# Substitutions in a minibinder against Mariniflexile nicotinate-nucleotide adenylyltransferase

The starting design is a 71-residue minibinder that lays a short strand alongside a strand of its target, nicotinate-nucleotide adenylyltransferase from Mariniflexile, and rests a helix on the target's sheet. All structures and binding outcomes here are computed, and none has been checked by experiment.

Target sequence: MKNLVFGLIVFGFATQGFTQEIALAEVELVANHNYLNVINTESVALPVKKLENEVLKYNIKDSGFEYERGETYQVTFSLPEGKIIAAYNDEGTLLSTEEKYKNVKLPSKVIYGILEKYPNWAIINNTYYVNYHNEKGVTKRLYKIRLVNDEKSLAIKADEKGNFI

Starting design: GPTVRPLPPLPSFEGVRTLEELEALARRDLARRIEFARERGEEPPFDEDDPDDVQHVKDSLFLHYEAYLAQ

Here is the predicted structure of the unmutated complex.
Amino acid sequence: MKNLVFGLIVFGFATQGFTQEIALAEVELVANHNYLNVINTESVALPVKKLENEVLKYNIKDSGFEYERGETYQVTFSLPEGKIIAAYNDEGTLLSTEEKYKNVKLPSKVIYGILEKYPNWAIINNTYYVNYHNEKGVTKRLYKIRLVNDEKSLAIKADEKGNFI
Amino acid sequence: GPTVRPLPPLPSFEGVRTLEELEALARRDLARRIEFARERGEEPPFDEDDPDDVQHVKDSLFLHYEAYLAQ
Repeated sequence: MKNLVFGLIVFGFATQGFTQEIALAEVELVANHNYLNVINTESVALPVKKLENEVLKYNIKDSGFEYERGETYQVTFSLPEGKIIAAYNDEGTLLSTEEKYKNVKLPSKVIYGILEKYPNWAIINNTYYVNYHNEKGVTKRLYKIRLVNDEKSLAIKADEKGNFI
Repeated sequence: GPTVRPLPPLPSFEGVRTLEELEALARRDLARRIEFARERGEEPPFDEDDPDDVQHVKDSLFLHYEAYLAQ
């Protein structure tokens, strides 16, 4: 208990510079905090990681784009595998994203679910959708997967946890 | 690396008071995004005949409309 009072005084002098760095970092983190917290990279394909990171670090004020006050600006981030359309307010806050990708790596839970529920079906392709809104978080992570068995074709839908819809 | 391009702003929700009007706005916005890509010689981001692409755009636009009403 006595060390807490003494440590507070020591922090007073050392934290002046530390507090300024933390304050600057906190401002930057707050601007991107909601999105950073929801972009899960554990089983996410490389193109998804790359585009989501570009959205996260994008600074609309450095873009050279002329802004009207109060407007919501949209920016497209593209790779051959997919796109993110991001909406920012005039202060650079990310308000929403719409992501669509073709033929990305499927999560293991989705693959195992397909093997269990659709034995003898081959995975042909997939489309991956993500929707995000800053007040709701991620509202959709959806894999649309085309399967084939001989001459039969089927499109199924799954979330990232392998639950079929 | 990734290509980064501006798009037109979000459409105005002024005067939109029914689900039918909101859905019509979403269809117009989807068509506008497709046209914008084609005018630039780019592959359209969405297929207007794919109901999942349409729903994806609607899902996002409806959340913005909800936020607009809360103001």

Binder T3, R5, L7 and L10 pair through their backbones with target S78, T76, Q74 and T72, respectively. Binder R33, in the first helix, forms a salt bridge with target E98, and loop residue F46 rests on target I85 and K100. In and just before the second helix, binder D50, D52, D53, D59 and E66 meet target lysines.

## 1. R5->E/R33->Q/S60->N

For binding to the target, R5->E/R33->Q/S60->N is predicted to be inconsequential. Binder E5 keeps the backbone hydrogen bond to target T76. Neutral Q33 gives up the salt bridge to target E98, while the amide of N60 keeps serine's hydrogen bond to E98 and also reaches target S96 and H133. Gains and losses may offset each other, and the starting design is kept.

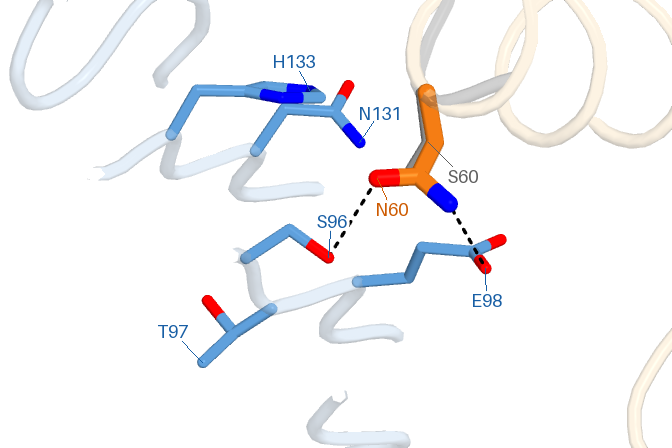
Binder S60->N near target S96, E98 and H133, with the old side chain in gray, the new one in orange and target residues in blue. In every panel, a dashed line is a polar contact in that particular model; the description keeps to bonds found in a majority of the models.

## 2. L61->M

Against the starting design, L61->M is computed to bind better. Neither side chain at this second-helix position makes steady contact with the target. Elsewhere, binder R33 gains a hydrogen bond to target Q74, and binder H56 packs against target V130 and hydrogen-bonds to K140. The flexible methionine may act indirectly, by letting the helices settle differently. M61 is carried forward.

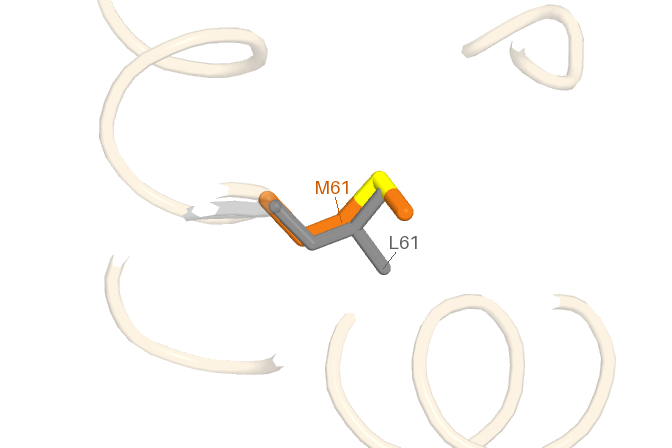
Binder L61->M, with no target residue close enough to be drawn.

## 3. G1->H

There is reason to expect that G1->H makes binding neither stronger nor weaker. The binder's first residue only grazes target L79, with or without a side chain, so the added ring appears to find no partner. G1 stays.

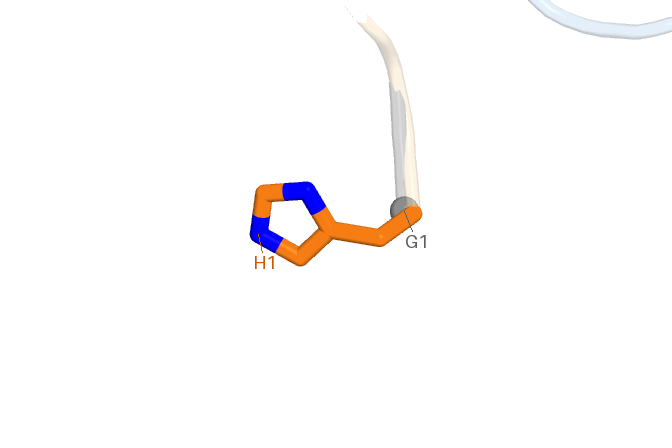
Binder G1->H, with no target residue near enough to appear.

## 4. P2->L/R5->H/E42->Q

If P2->L/R5->H/E42->Q is tested, it is expected to come out ahead of the best design so far. Binder L2 packs against target E54 but loses proline's contacts with L51 and L79. H5 preserves the strand pairing, and loop position 42 has no steady target contact before or after.

The neighbouring loop engages target K83 more fully: binder E43 trades a backbone hydrogen bond for a salt bridge, the P45 backbone bonds to the lysine, and F46 packs against it. This may explain the gain, though no single substitution can be credited. All three are carried forward.

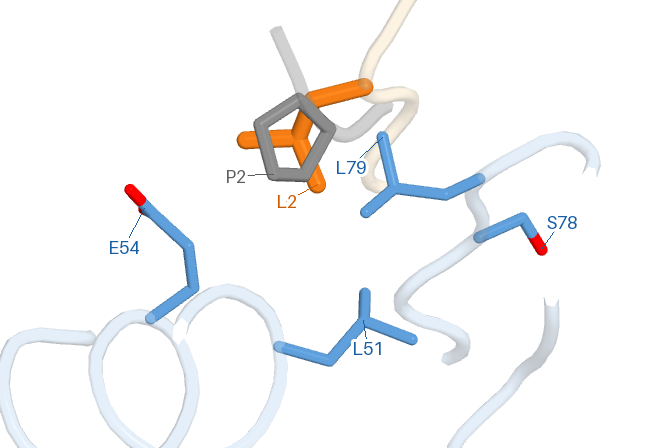
Binder P2->L with target L51, E54, S78 and L79.

## 5. F46->M

With F46->M, the binder is predicted to hold the target more loosely. The phenylalanine in this loop lies against target K83, I85, E98 and K100, whereas methionine keeps only I85. Binder P45 also loses its backbone bond to target K83. A flat, rigid ring may support the loop better than a flexible chain does, and F46 is retained.

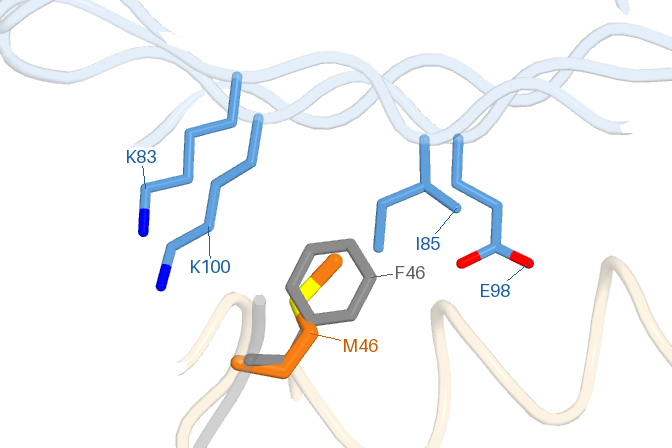
Binder F46->M among target K83, I85, E98 and K100.

## 6. T3->I/D29->Y/V57->A

T3->I/D29->Y/V57->A is predicted to be harmful to binding. Binder I3 still pairs with target S78, and A57, like valine, only brushes target E98. Y29, in the first helix, gains a hydrogen bond to target Q74, but binder P8 loses its own bond to that residue, and binder E43 loses its salt bridge to target K83. The new bond may come at the expense of existing ones, although the cause is not isolated. The candidate is set aside.

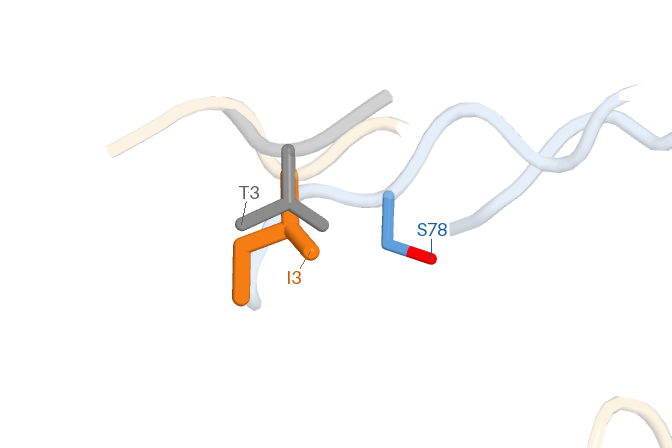
Binder T3->I beside target S78.

## 7. R33->E/V57->I/E66->D

Relative to the best design so far, R33->E/V57->I/E66->D is computed to be far worse. Binder E33 packs against target I85 but loses arginine's links to target Q74 and E98. D66 keeps the salt bridge to target K136, and I57 remains at the margin of the interface.

Placing a negative charge near target E98 is a plausible cause, since neutral Q33 was tolerated in candidate 1. The accompanying substitutions may also contribute, and none is kept.

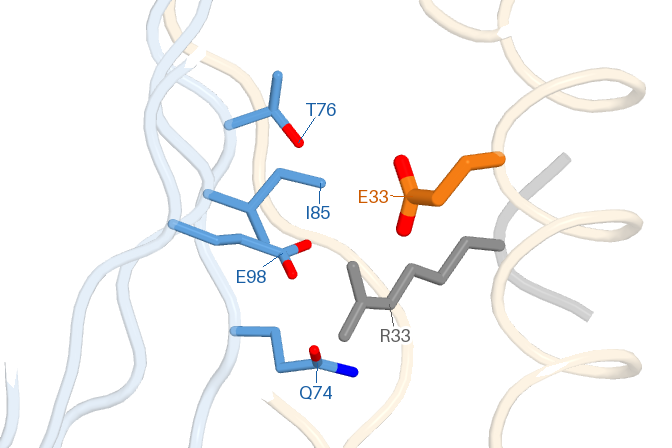
Binder R33->E with target Q74, T76, I85 and E98.

## 8. P8->A

There is reason to expect that P8->A makes binding much weaker. The backbone at this position, just past the binder's strand, still hydrogen-bonds to target Q74. However, binder P9 leaves target E71, R33 loses target Q74, and P44 loses its backbone bond to target K83. Proline restricts backbone rotation, so it probably holds this segment in a shape on which other contacts depend. P8 stays.

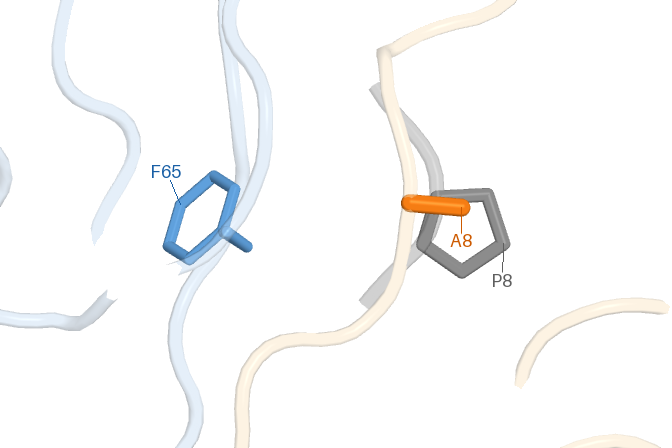
Binder P8->A near target F65.

## 9. L7->Q/P44->L/L63->M

If L7->Q/P44->L/L63->M is tested, it is expected to fall far behind the best design so far. Binder Q7 keeps its backbone bonds and adds a hydrogen bond to target T76, but no longer packs against target I85. L44 loses the backbone bond to target K83, and binder P45 and F46 also let go of that lysine. M63 adds target Y132 to its contacts with H133 and T139. Lost nonpolar packing and a displaced loop could each be responsible, and the candidate is dropped.

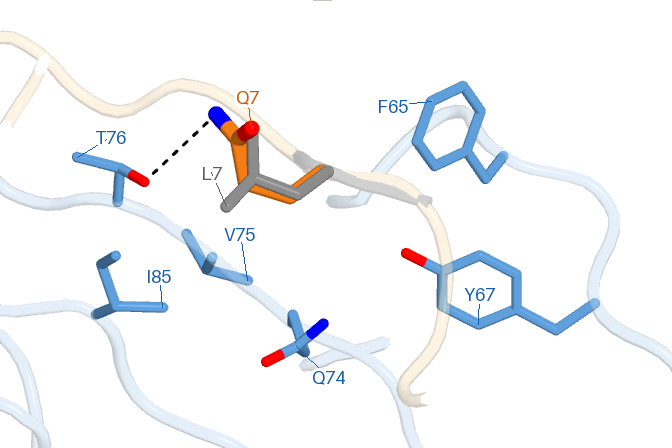
Binder L7->Q with target Y67, Q74, V75, T76 and I85.

## 10. H5->L/P6->M/L10->N

Carrying H5->L/P6->M/L10->N, the binder is predicted to hold the target far more loosely. Binder L5 pairs with target T76 as before. M6 abandons proline's packing against target F65 and only skims other residues. N10 hydrogen-bonds to target Q74 but loses both packing and backbone pairing with T72. Binder P8 and P9 lose contacts too, suggesting that the segment beyond the strand slips out of place. None of these substitutions is adopted.

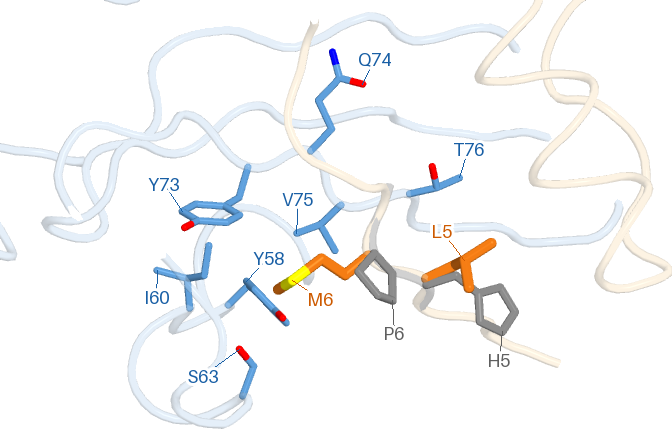
Binder P6->M and H5->L with target Y58, S63, Q74, V75 and T76.

## 11. V4->I/D52->I/D53->S

For binding to the target, V4->I/D52->I/D53->S is predicted to be very harmful. Binder I4 packs against target Y58 and F77 just as valine does. At the start of the second helix, I52 makes nonpolar contacts but cannot replace the salt bridges to target K144 and K157. S53 loses the salt bridge to target K100 and the hydrogen bond to Y129.

Binder D47 and D50 now pair with target K100, apparently without making up the loss. This lysine-rich patch seems to favor the original aspartates, and the candidate is not kept.

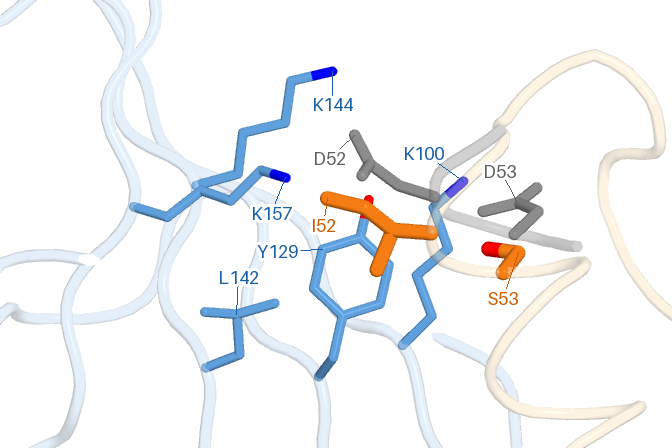
Binder D52->I and D53->S facing target K100, Y129, K144 and K157.

## 12. P44->A

Compared with the best design so far, P44->A is computed to be about equivalent. This loop residue hydrogen-bonds to target K83 through its backbone, and alanine does the same. The proline ring therefore seems dispensable here, although P44 is kept.

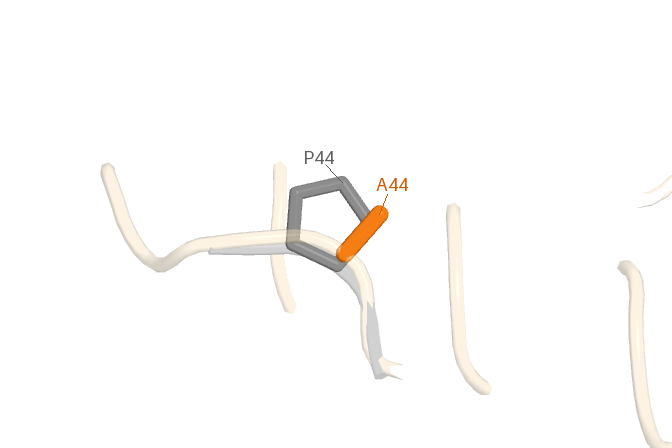
Binder P44->A, with no target residue within drawing range.

## 13. P6->V

There is reason to expect that P6->V greatly weakens binding. Valine at this strand position packs against target S63 and Y67 instead of F65. Binder L7 loses target I85, L10 unpairs from target T72, and R33 loses its salt bridge to target E98. As with methionine in candidate 10, the changes spread along the chain, suggesting that proline both fits the aromatic F65 and sets the path of the backbone. P6 stays.

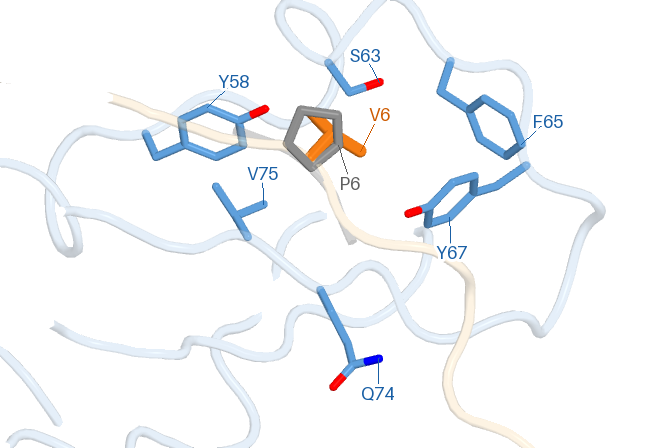
Binder P6->V with target S63, F65 and Y67.

## 14. F46->H

If F46->H is tested, it is expected to come out roughly level with the best design so far. Like methionine in candidate 5, histidine keeps only the packing against target I85, and binder E43 also loses its salt bridge to target K83. These contacts do not explain why histidine fares better, though a flat aromatic ring may matter in itself. F46 is retained.

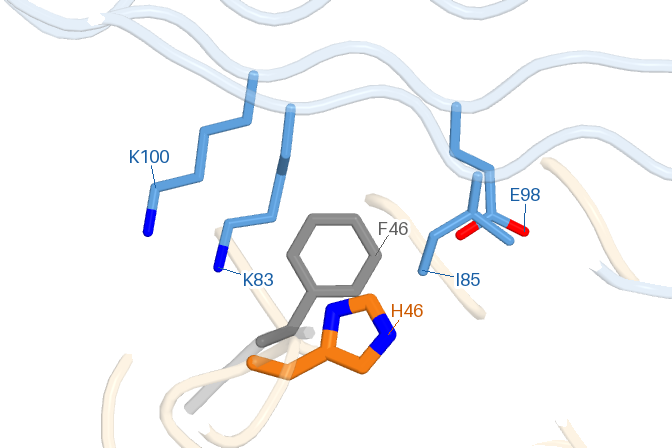
Binder F46->H among target K83, I85, E98 and K100.

## 15. A67->S

With A67->S, the binder is predicted to hold the target about as tightly as before. Either small side chain, late in the second helix, lies just at the edge of target H133 and E135. The added hydroxyl makes no steady hydrogen bond to the target, and A67 stays.

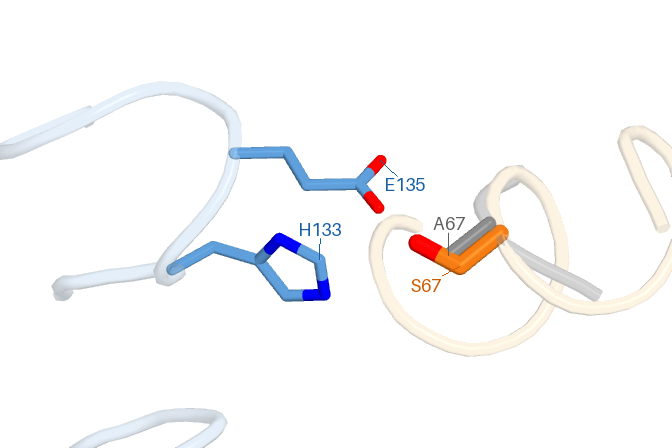
Binder A67->S near target H133 and E135.

## 16. V57->F

V57->F is predicted to be severely harmful to binding. This second-helix position makes only glancing contact with target E98 in either form. Yet binder P45 and F46 lose their hold on target K83, and F46 also leaves target K100. The bulky ring may displace that loop from within the binder. Alanine and isoleucine here also appeared in poorer candidates, alongside other substitutions, so a close fit may matter. V57 is retained.

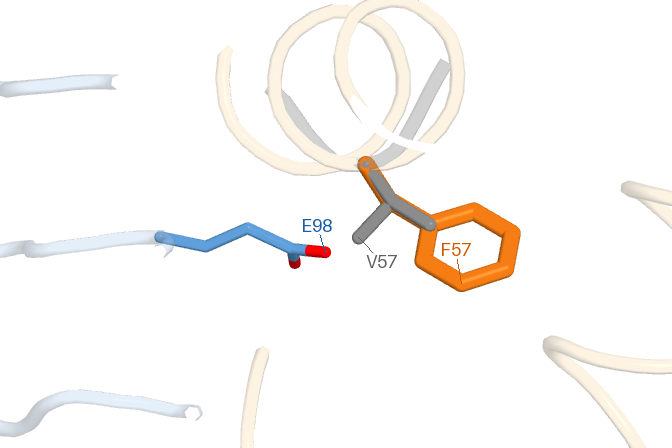
Binder V57->F near target E98.

## 17. L7->H

Against the best design so far, L7->H is computed to be worse. Histidine still packs against target I85 and adds a hydrogen bond to T76, but the backbone bond to target Y67 disappears. Binder P9 loses target E71, and L10 unpairs from target T72. As with glutamine in candidate 9, a polar side chain reaching target T76 seems a poor exchange for leucine's fit. L7 stays.

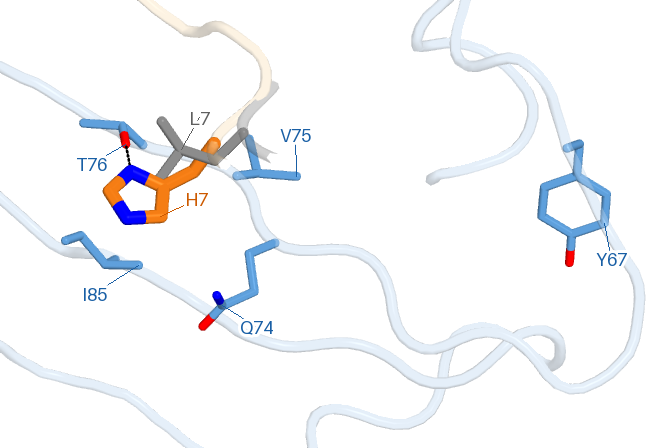
Binder L7->H with target Y67, Q74, V75, T76 and I85.

## 18. P8->A/R33->P/D53->Y

There is reason to expect that P8->A/R33->P/D53->Y makes binding far weaker. The complex cannot be placed reliably, so its contacts are unknown. P8->A was already damaging alone. In addition, proline at binder position 33 could break the first helix and cannot pair with target E98, while Y53 removes the charge facing target K100. The candidate is discarded.

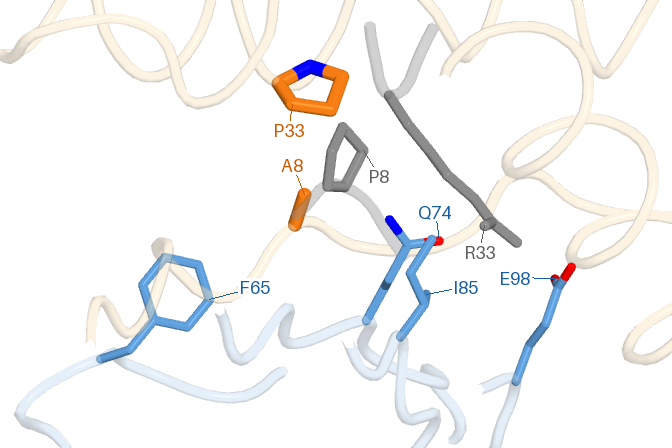
Binder P8->A and R33->P with target F65, Q74, I85 and E98, in an uncertain placement.

## The final design and what the target favors

The best design overall is candidate 4, which carries P2->L/R5->H/E42->Q/L61->M. It is predicted to bind far better than the starting design, and its interface is modelled with confidence.

Final design: GLTVHPLPPLPSFEGVRTLEELEALARRDLARRIEFARERGQEPPFDEDDPDDVQHVKDSMFLHYEAYLAQ

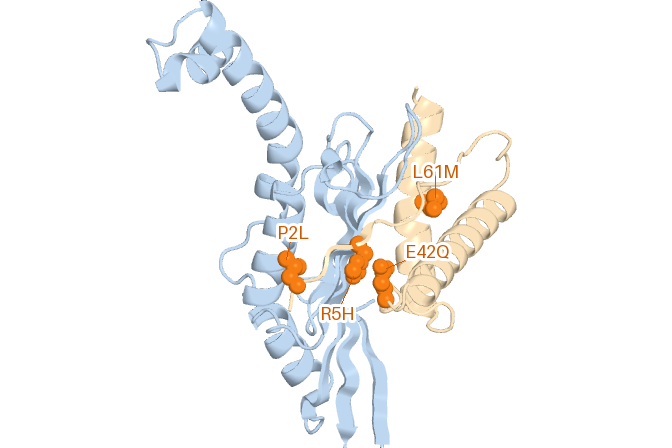
The final complex, with the target in pale blue, the binder in pale orange and side chains that differ from the start as orange spheres.

The predictions favor a binder strand and adjoining loop that pair with the target between T72 and S78. They favor prolines at binder positions 6 and 8 and a nonpolar leucine at 7, and the final design retains L10 against target T72. Binder positions 1, 44 and 67 tolerate the single substitutions tried, and position 5 keeps its backbone pairing with varied side chains.

Across the sheet, the predictions favor an aromatic ring at binder position 46 over target I85, with its loop held against target K83. Less directly, they support arginine at 33 facing target E98, and aspartates at 52 and 53 facing target K100, K144 and K157. Binder H56, L63 and H64 complete the helical contact, though their individual roles are not established.

The models argue against replacing P6 or P8, making position 7 polar, placing an acid at 33 or stripping charge from 52 and 53. Positions that scarcely meet the target also deserve care: methionine is favored over leucine at 61, while a bulky ring at 57 is strongly disfavored.